The target was a bacterial DUF4258 domain-containing protein.

Target sequence: MHIDTLTFIKACIKHRKILWTYHVNMRLKKRFIPRDAILFSVNTYEIIEEYPRDKYLPSYLIYAAYKDLIIHIQIAVDINNDSITIVTAYRPTLDKWEMDLKTRRKP

Starting nanobody binder, numbered sequentially: QLQLVESGGGLVQAGGSMRLSCAASGFTGDYTAGWHRQAPGKQRELVAKILFDVLIYDDSVKGRFTISRDNTKNTVYLQMNSLKVEDTAVYYCAARPLAVPGAPAYWGQGTQVTVSS

All structures and changes in binding came from computation, not experiment.

## Design 1

Three binder mutations were combined: aspartate 53 to arginine and isoleucine 56 to arginine in CDR2, and arginine 96 to tyrosine in CDR3. Asp53 had grazed target His15 and Ile56 had rested on target Phe8, while Arg96 had formed a salt bridge with target Asp82 and a hydrogen bond to the target's Asn80 backbone. Predicted affinity fell, and the starting sequence remained the working design. No reliable pose emerged, plausibly because hydrophobic and charged contacts were disrupted together.

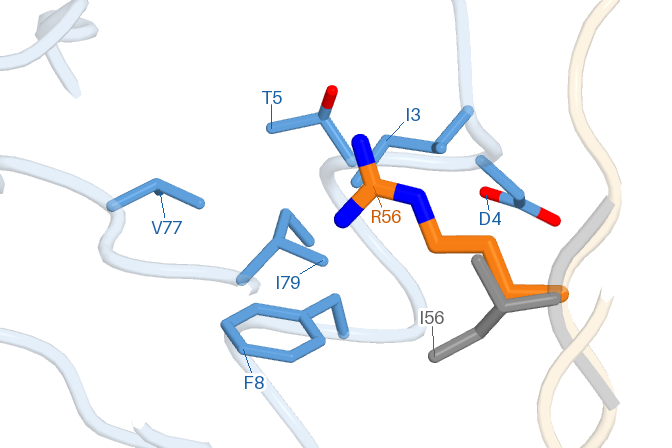
Isoleucine 56 (gray) to arginine (orange), overlaid on the earlier pose, with target residues including Ile3, Phe8 and Ile79 in blue. Only one of the repeated predictions is pictured each time, with dashes for its possible hydrogen bonds; the text counts only contacts that most of the models share.

## Design 2

In CDR2, lysine 49 was changed to valine. The lysine had paired with target Asp82 and hydrogen-bonded to the target's Ile79 backbone. The mutation was predicted to diminish binding and was dropped. The pose was uncertain, but a short, nonpolar valine presumably could replace neither interaction.

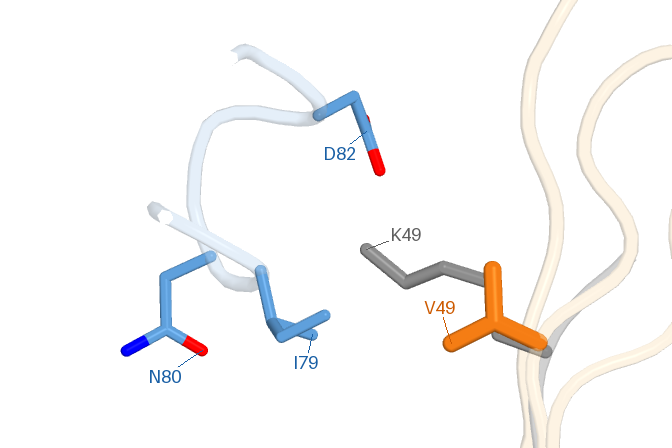
Lysine 49 to valine, beside target Ile79, Asn80 and Asp82.

## Design 3

Threonine 32 to histidine in CDR1 accompanied phenylalanine 52 to tryptophan in CDR2. Thr32 had brushed target Asp82, and Phe52 had lain against target His15 and Lys17. Predicted affinity was essentially unchanged, so neither mutation was kept. His32 hydrogen-bonded to target Asp82, and Trp52 additionally reached target Ala11 and Cys12. These added contacts left the lack of improvement unexplained.

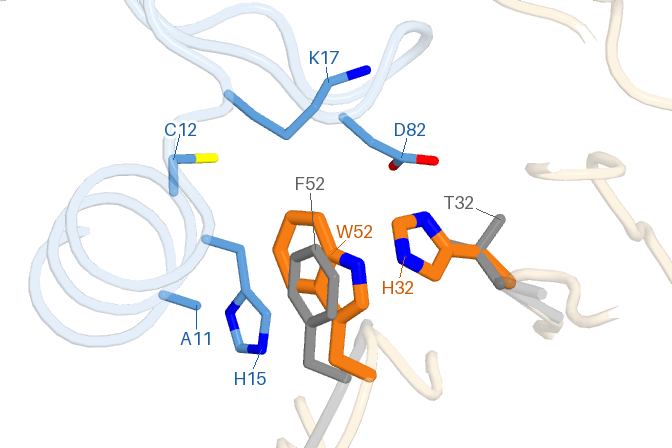
Phenylalanine 52 to tryptophan and threonine 32 to histidine, with target Ala11, Cys12, His15, Lys17 and Asp82.

## Design 4

Two CDR2 mutations followed, valine 54 to asparagine and isoleucine 56 to tyrosine. Val54 had contacted Thr7 and Ala11 on a target helix, and Ile56 the neighboring Phe8. The predicted effect was negative, and both were discarded. The binder could not be placed confidently; this helical surface may prefer compact, nonpolar partners.

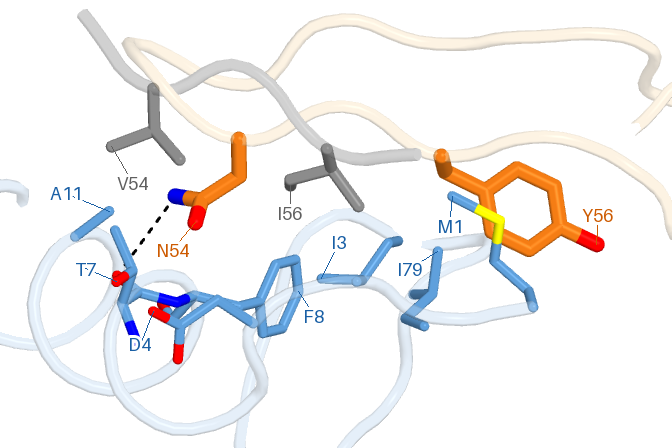
Isoleucine 56 to tyrosine and valine 54 to asparagine, near target Thr7, Phe8 and Ala11.

## Design 5

Each CDR received a mutation: threonine 32 to lysine, tyrosine 57 to threonine and leucine 98 to tyrosine. The original residues had only skimmed the target, the first at Asp82, the second at His2 and Ile3, and the third at Lys17. The design ranked lower and was set aside. Without a dependable pose, the contacts offered no explanation.

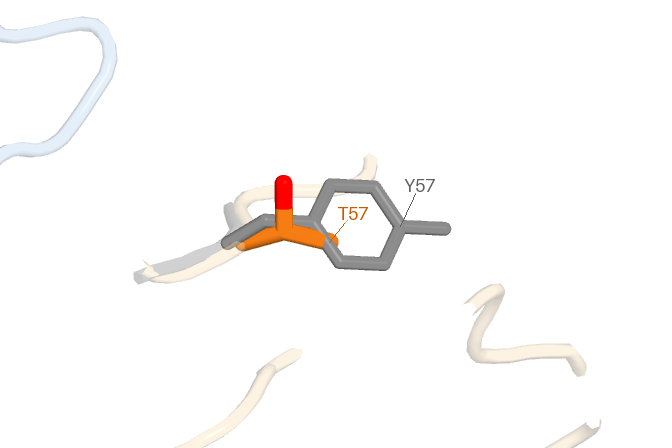
Tyrosine 57 to threonine, overlaid on the earlier pose, with no target residue close enough to draw.

## Design 6

This design combined threonine 32 to alanine, phenylalanine 52 to histidine and tyrosine 57 to phenylalanine. Of these binder residues, only Phe52 had made substantial contact, with target His15 and Lys17. Predicted affinity fell, leaving the working design unchanged. The geometry was unresolved, though the smaller, more polar histidine may have packed less well.

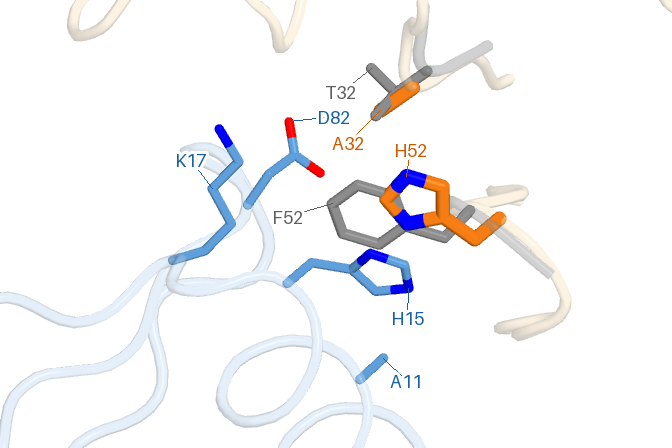
Phenylalanine 52 to histidine and threonine 32 to alanine, with target His15, Lys17 and Asp82.

## Design 7

The CDR2 mutations here were lysine 49 to threonine, leucine 51 to isoleucine and phenylalanine 52 to threonine. Leu51 had sat against target Phe8 and Asp82, Lys49 had bonded to target Ile79 and Asp82, and Phe52 had covered target His15 and Lys17. The combination ranked lower and was rejected. It gave no trustworthy pose, perhaps because both a charge and an aromatic ring were lost.

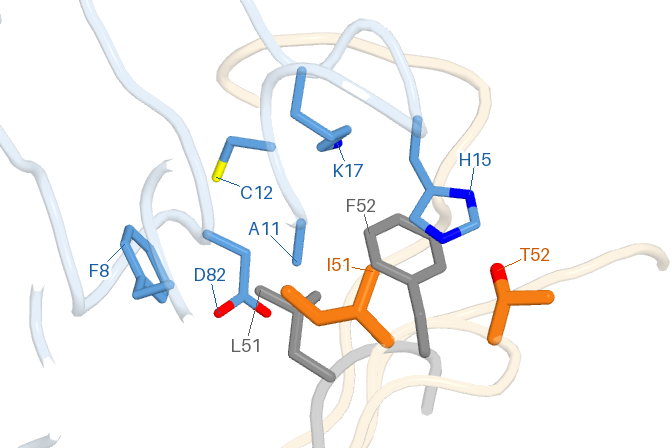
Leucine 51 to isoleucine and phenylalanine 52 to threonine, with target Phe8, His15, Lys17 and Asp82.

## Design 8

A single mutation, leucine 51 to tyrosine, enlarged the binder side chain facing target Phe8 and Asp82. The predicted effect was neutral, and leucine stayed. Tyr51 extended its packing to target Ala11 and Cys12 and hydrogen-bonded to the target's Asp82 backbone. A ring apparently fitted, although the cost of burying its hydroxyl may have offset the gains.

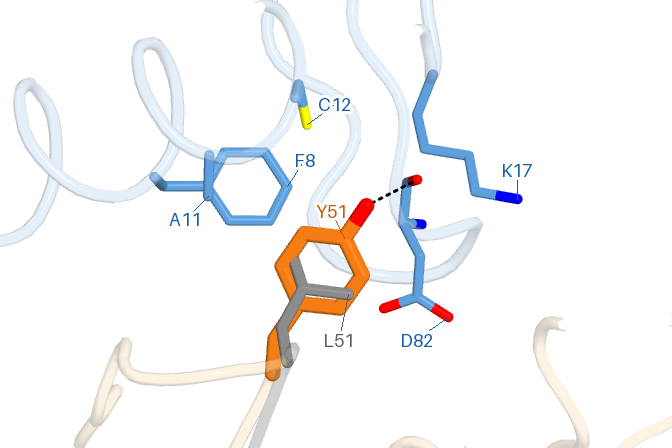
Leucine 51 to tyrosine, among target Phe8, Ala11, Cys12, Lys17 and Asp82.

## Design 9

Threonine 32 to histidine was joined by phenylalanine 52 to tyrosine and aspartate 53 to serine. Phe52 had leaned on target His15 and Lys17, while Thr32 and Asp53 had lightly touched target Asp82 and His15, respectively. The set was predicted to diminish binding and was not retained. No clear pose was available to assign the loss to any one mutation.

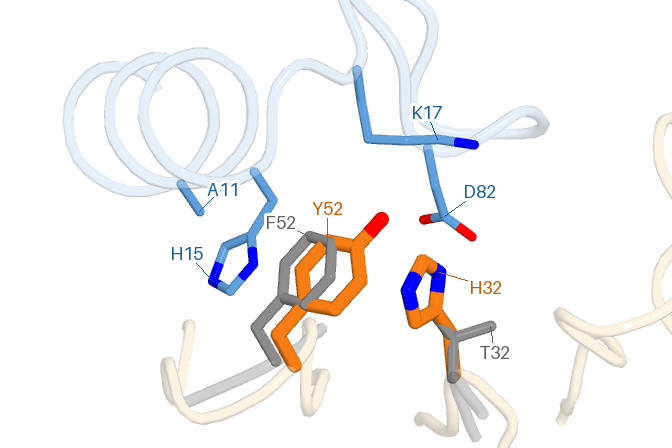
Phenylalanine 52 to tyrosine and threonine 32 to histidine, near target His15, Lys17 and Asp82.

## Design 10

CDR2 was altered by valine 54 to glutamine, tyrosine 57 to tryptophan and aspartate 58 to methionine. Val54 had met target Thr7 and Ala11, and the other two had grazed the target's N-terminus. The design ranked lower and was dropped. Its placement was uncertain, but a long, polar glutamine may have suited the helix poorly.

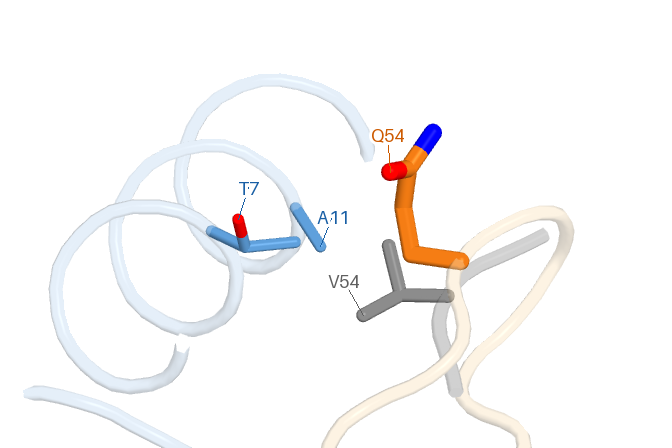
Valine 54 to glutamine, beside target Thr7 and Ala11.

## Design 11

Lysine 49 to methionine and arginine 96 to tyrosine replaced the two binder residues that had formed salt bridges with target Asp82. The predicted effect was negative, so both charges stayed. No convincing complex emerged, probably because neutral side chains could not complement the target's carboxylate.

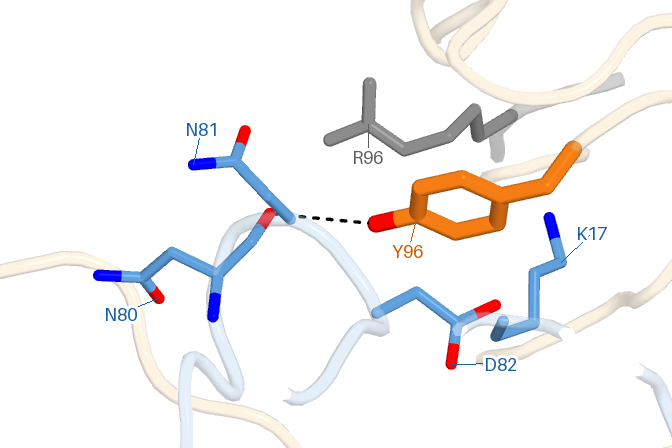
Arginine 96 to tyrosine, with target Lys17, Asn80, Asn81 and Asp82.

## Design 12

Phenylalanine 52 to leucine was paired with arginine 96 to tyrosine. Phe52 had contacted target His15 and Lys17, and Arg96 had engaged target Asn80 and Asp82. Predicted affinity fell, and neither mutation was adopted. The pose was unreliable. Every design with Tyr96 had ranked lower, suggesting a need for the salt bridge, although that mutation was never tested alone.

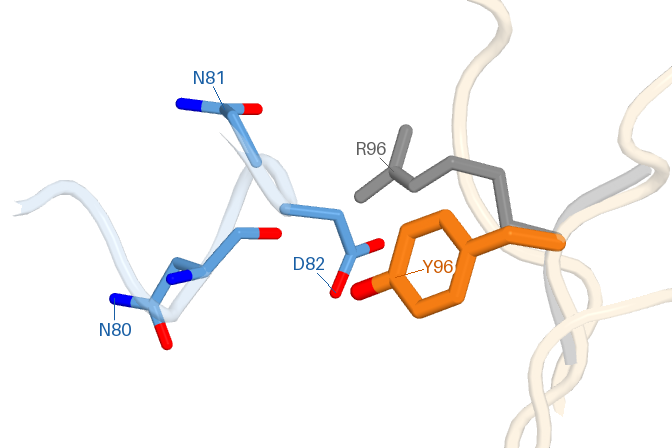
Arginine 96 to tyrosine, overlaid on the earlier pose beside target Asn80, Asn81 and Asp82.

## Design 13

Phenylalanine 52 to leucine next appeared with valine 54 to tyrosine. The original pair had spanned target Thr7, Ala11, His15 and Lys17. This design ranked below the working design, which was retained. The new contacts could not be established, but less bulk at binder position 52 and more at 54 may have mismatched the surface.

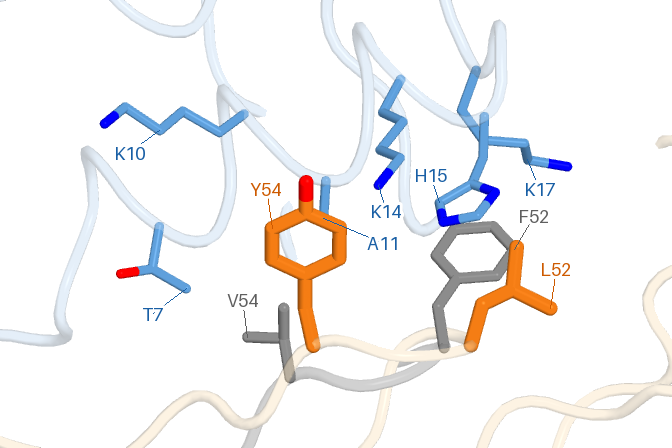
Valine 54 to tyrosine and phenylalanine 52 to leucine, along target Thr7, Ala11, His15 and Lys17.

## Design 14

Leucine 51 to isoleucine, phenylalanine 52 to threonine and valine 54 to glycine were made together. These binder residues had covered target Thr7, Phe8, Ala11, His15, Lys17 and Asp82. The mutations were predicted to diminish binding and were discarded. No pose was well supported, and lost hydrophobic surface was a plausible cause.

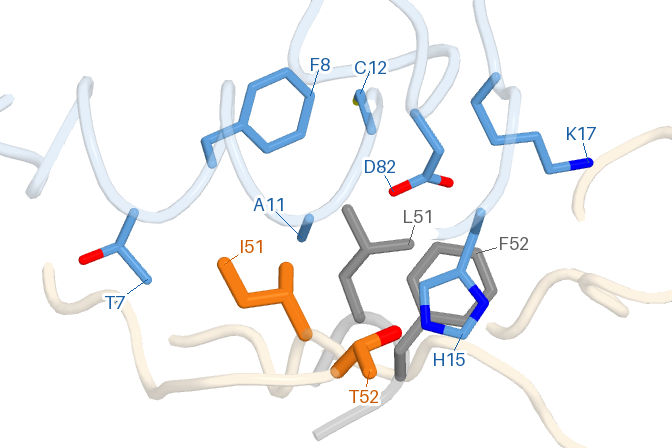
Leucine 51 to isoleucine and phenylalanine 52 to threonine, facing target Phe8, Ala11, His15 and Asp82.

## Design 15

Threonine 32 to serine was combined with phenylalanine 52 to tyrosine. Thr32 had made marginal contact with target Asp82, and Phe52 had rested on target His15 and Lys17. Predicted affinity rose, and this became the working design. Ser32 hydrogen-bonded to target Asp82, while Tyr52 kept only the His15 contact. Binder Leu98 also gained a backbone hydrogen bond to target Lys17 and packing against target Asp82. The small serine may have let the loops settle closer, but neither mutation was isolated.

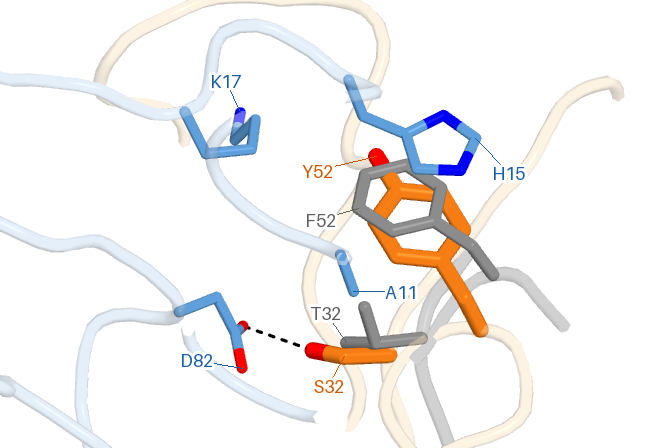
Phenylalanine 52 to tyrosine and threonine 32 to serine, with target His15, Lys17 and Asp82.

## Design 16

The next mutations were serine 32 to tyrosine and arginine 96 to histidine. Both binder residues had engaged target Asp82, with Arg96 also hydrogen-bonding to target Asn80 and Asn81. The predicted effect was strongly negative, and the pair was rejected. No credible pose remained. Tyrosine may have crowded the site, while the shorter, mostly neutral histidine was unlikely to reproduce arginine's bonds.

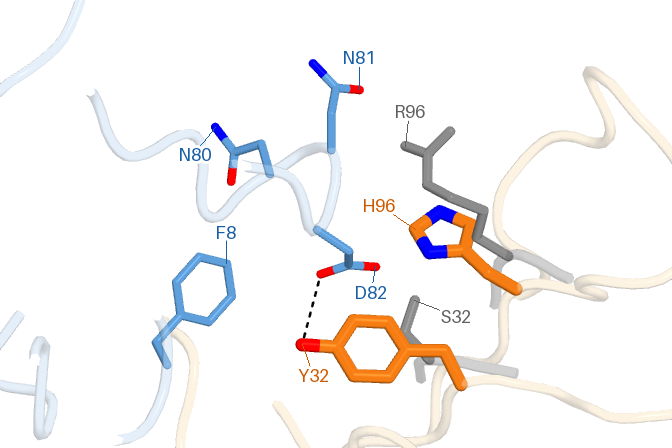
Arginine 96 to histidine and serine 32 to tyrosine, near target Asn80, Asn81 and Asp82.

## Design 17

This design carried serine 32 to asparagine, lysine 49 to asparagine and aspartate 58 to leucine. Ser32 and Lys49 had shared target Asp82, Lys49 had also bonded to the target backbone at Ile79 and Asn80, and Asp58 had brushed target Met1. Predicted affinity fell sharply, so the working design stood. The pose was indeterminate, but losing the lysine probably contributed, as in design 2.

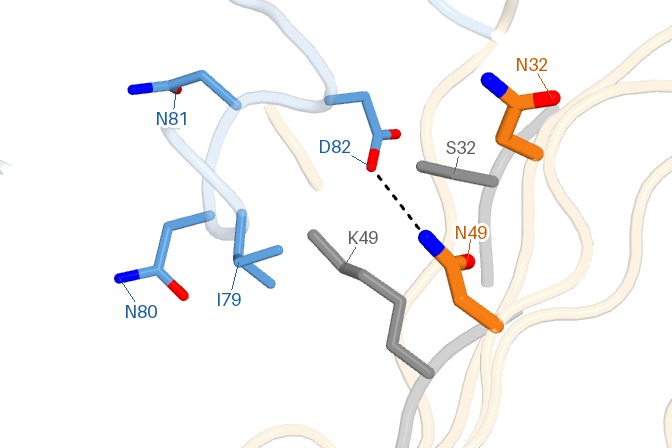
Lysine 49 to asparagine and serine 32 to asparagine, beside target Ile79, Asn80, Asn81 and Asp82.

## Design 18

Leucine 51 to phenylalanine and tyrosine 52 to phenylalanine accompanied proline 104 to glutamate in CDR3. Leu51 had touched target Phe8 and Asp82, Tyr52 had met target His15, and Pro104 had lacked a stable partner. The set was predicted to boost binding and was carried forward.

Phe51 kept leucine's contacts and added target Ala11, Cys12 and Lys17. Phe52 stayed on target His15, and Glu104 made no lasting contact. Binder Arg96 and Leu98 gained packing against target Asp82 and Lys17, respectively. Phe51 plausibly filled the site without tyrosine's hydroxyl to bury, although the three contributions could not be separated.

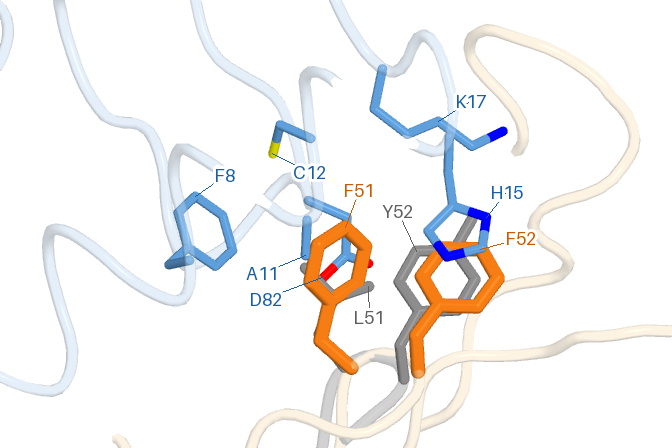
Leucine 51 to phenylalanine and tyrosine 52 to phenylalanine, among target Phe8, Ala11, Cys12, His15, Lys17 and Asp82.

## Design 19

In CDR3, proline 101 was changed to leucine. The proline had made no consistent contact with the target. The design ranked higher, and the mutation was kept. Leu101 lay against target Lys17 and Leu19, probably extending the hydrophobic interface onto that leucine and the lysine's aliphatic stem.

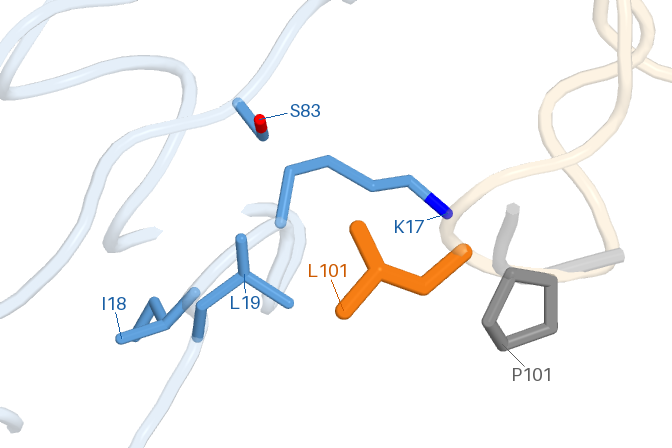
Proline 101 to leucine, with target Lys17, Ile18, Leu19 and Ser83.

## Final design and target preferences

Design 19 was the best overall and ranked far higher than the start, with a moderately confident predicted interface. It carried threonine 32 to serine, leucine 51 to phenylalanine, proline 101 to leucine and proline 104 to glutamate.

Final sequence: QLQLVESGGGLVQAGGSMRLSCAASGFTGDYSAGWHRQAPGKQRELVAKIFFDVLIYDDSVKGRFTISRDNTKNTVYLQMNSLKVEDTAVYYCAARPLAVLGAEAYWGQGTQVTVSS

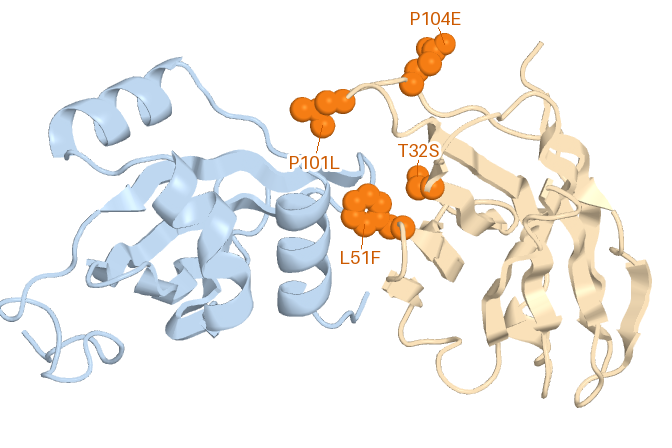
The final complex, with the target pale blue, the binder pale orange and side chains differing from the start as orange spheres.

The predictions favored a binder that surrounded target Asp82 with positive charges from Lys49 and Arg96 and a small hydrogen-bond donor, Ser32. Along the target's helix and adjoining loop, they favored nonpolar rings at binder positions 51 and 52 and aliphatic side chains at 54 and 56. Binder Leu98 and Leu101 extended the interface to target Lys17 and Leu19, whereas Glu104 had no evident contact role.

The predictions argued against removing either positive charge, shrinking the side chain at binder position 52, or placing polar or bulky residues at 54 and 56. Of these cautions, only the one for Lys49 rested on a single mutation; the others were inferred from combinations.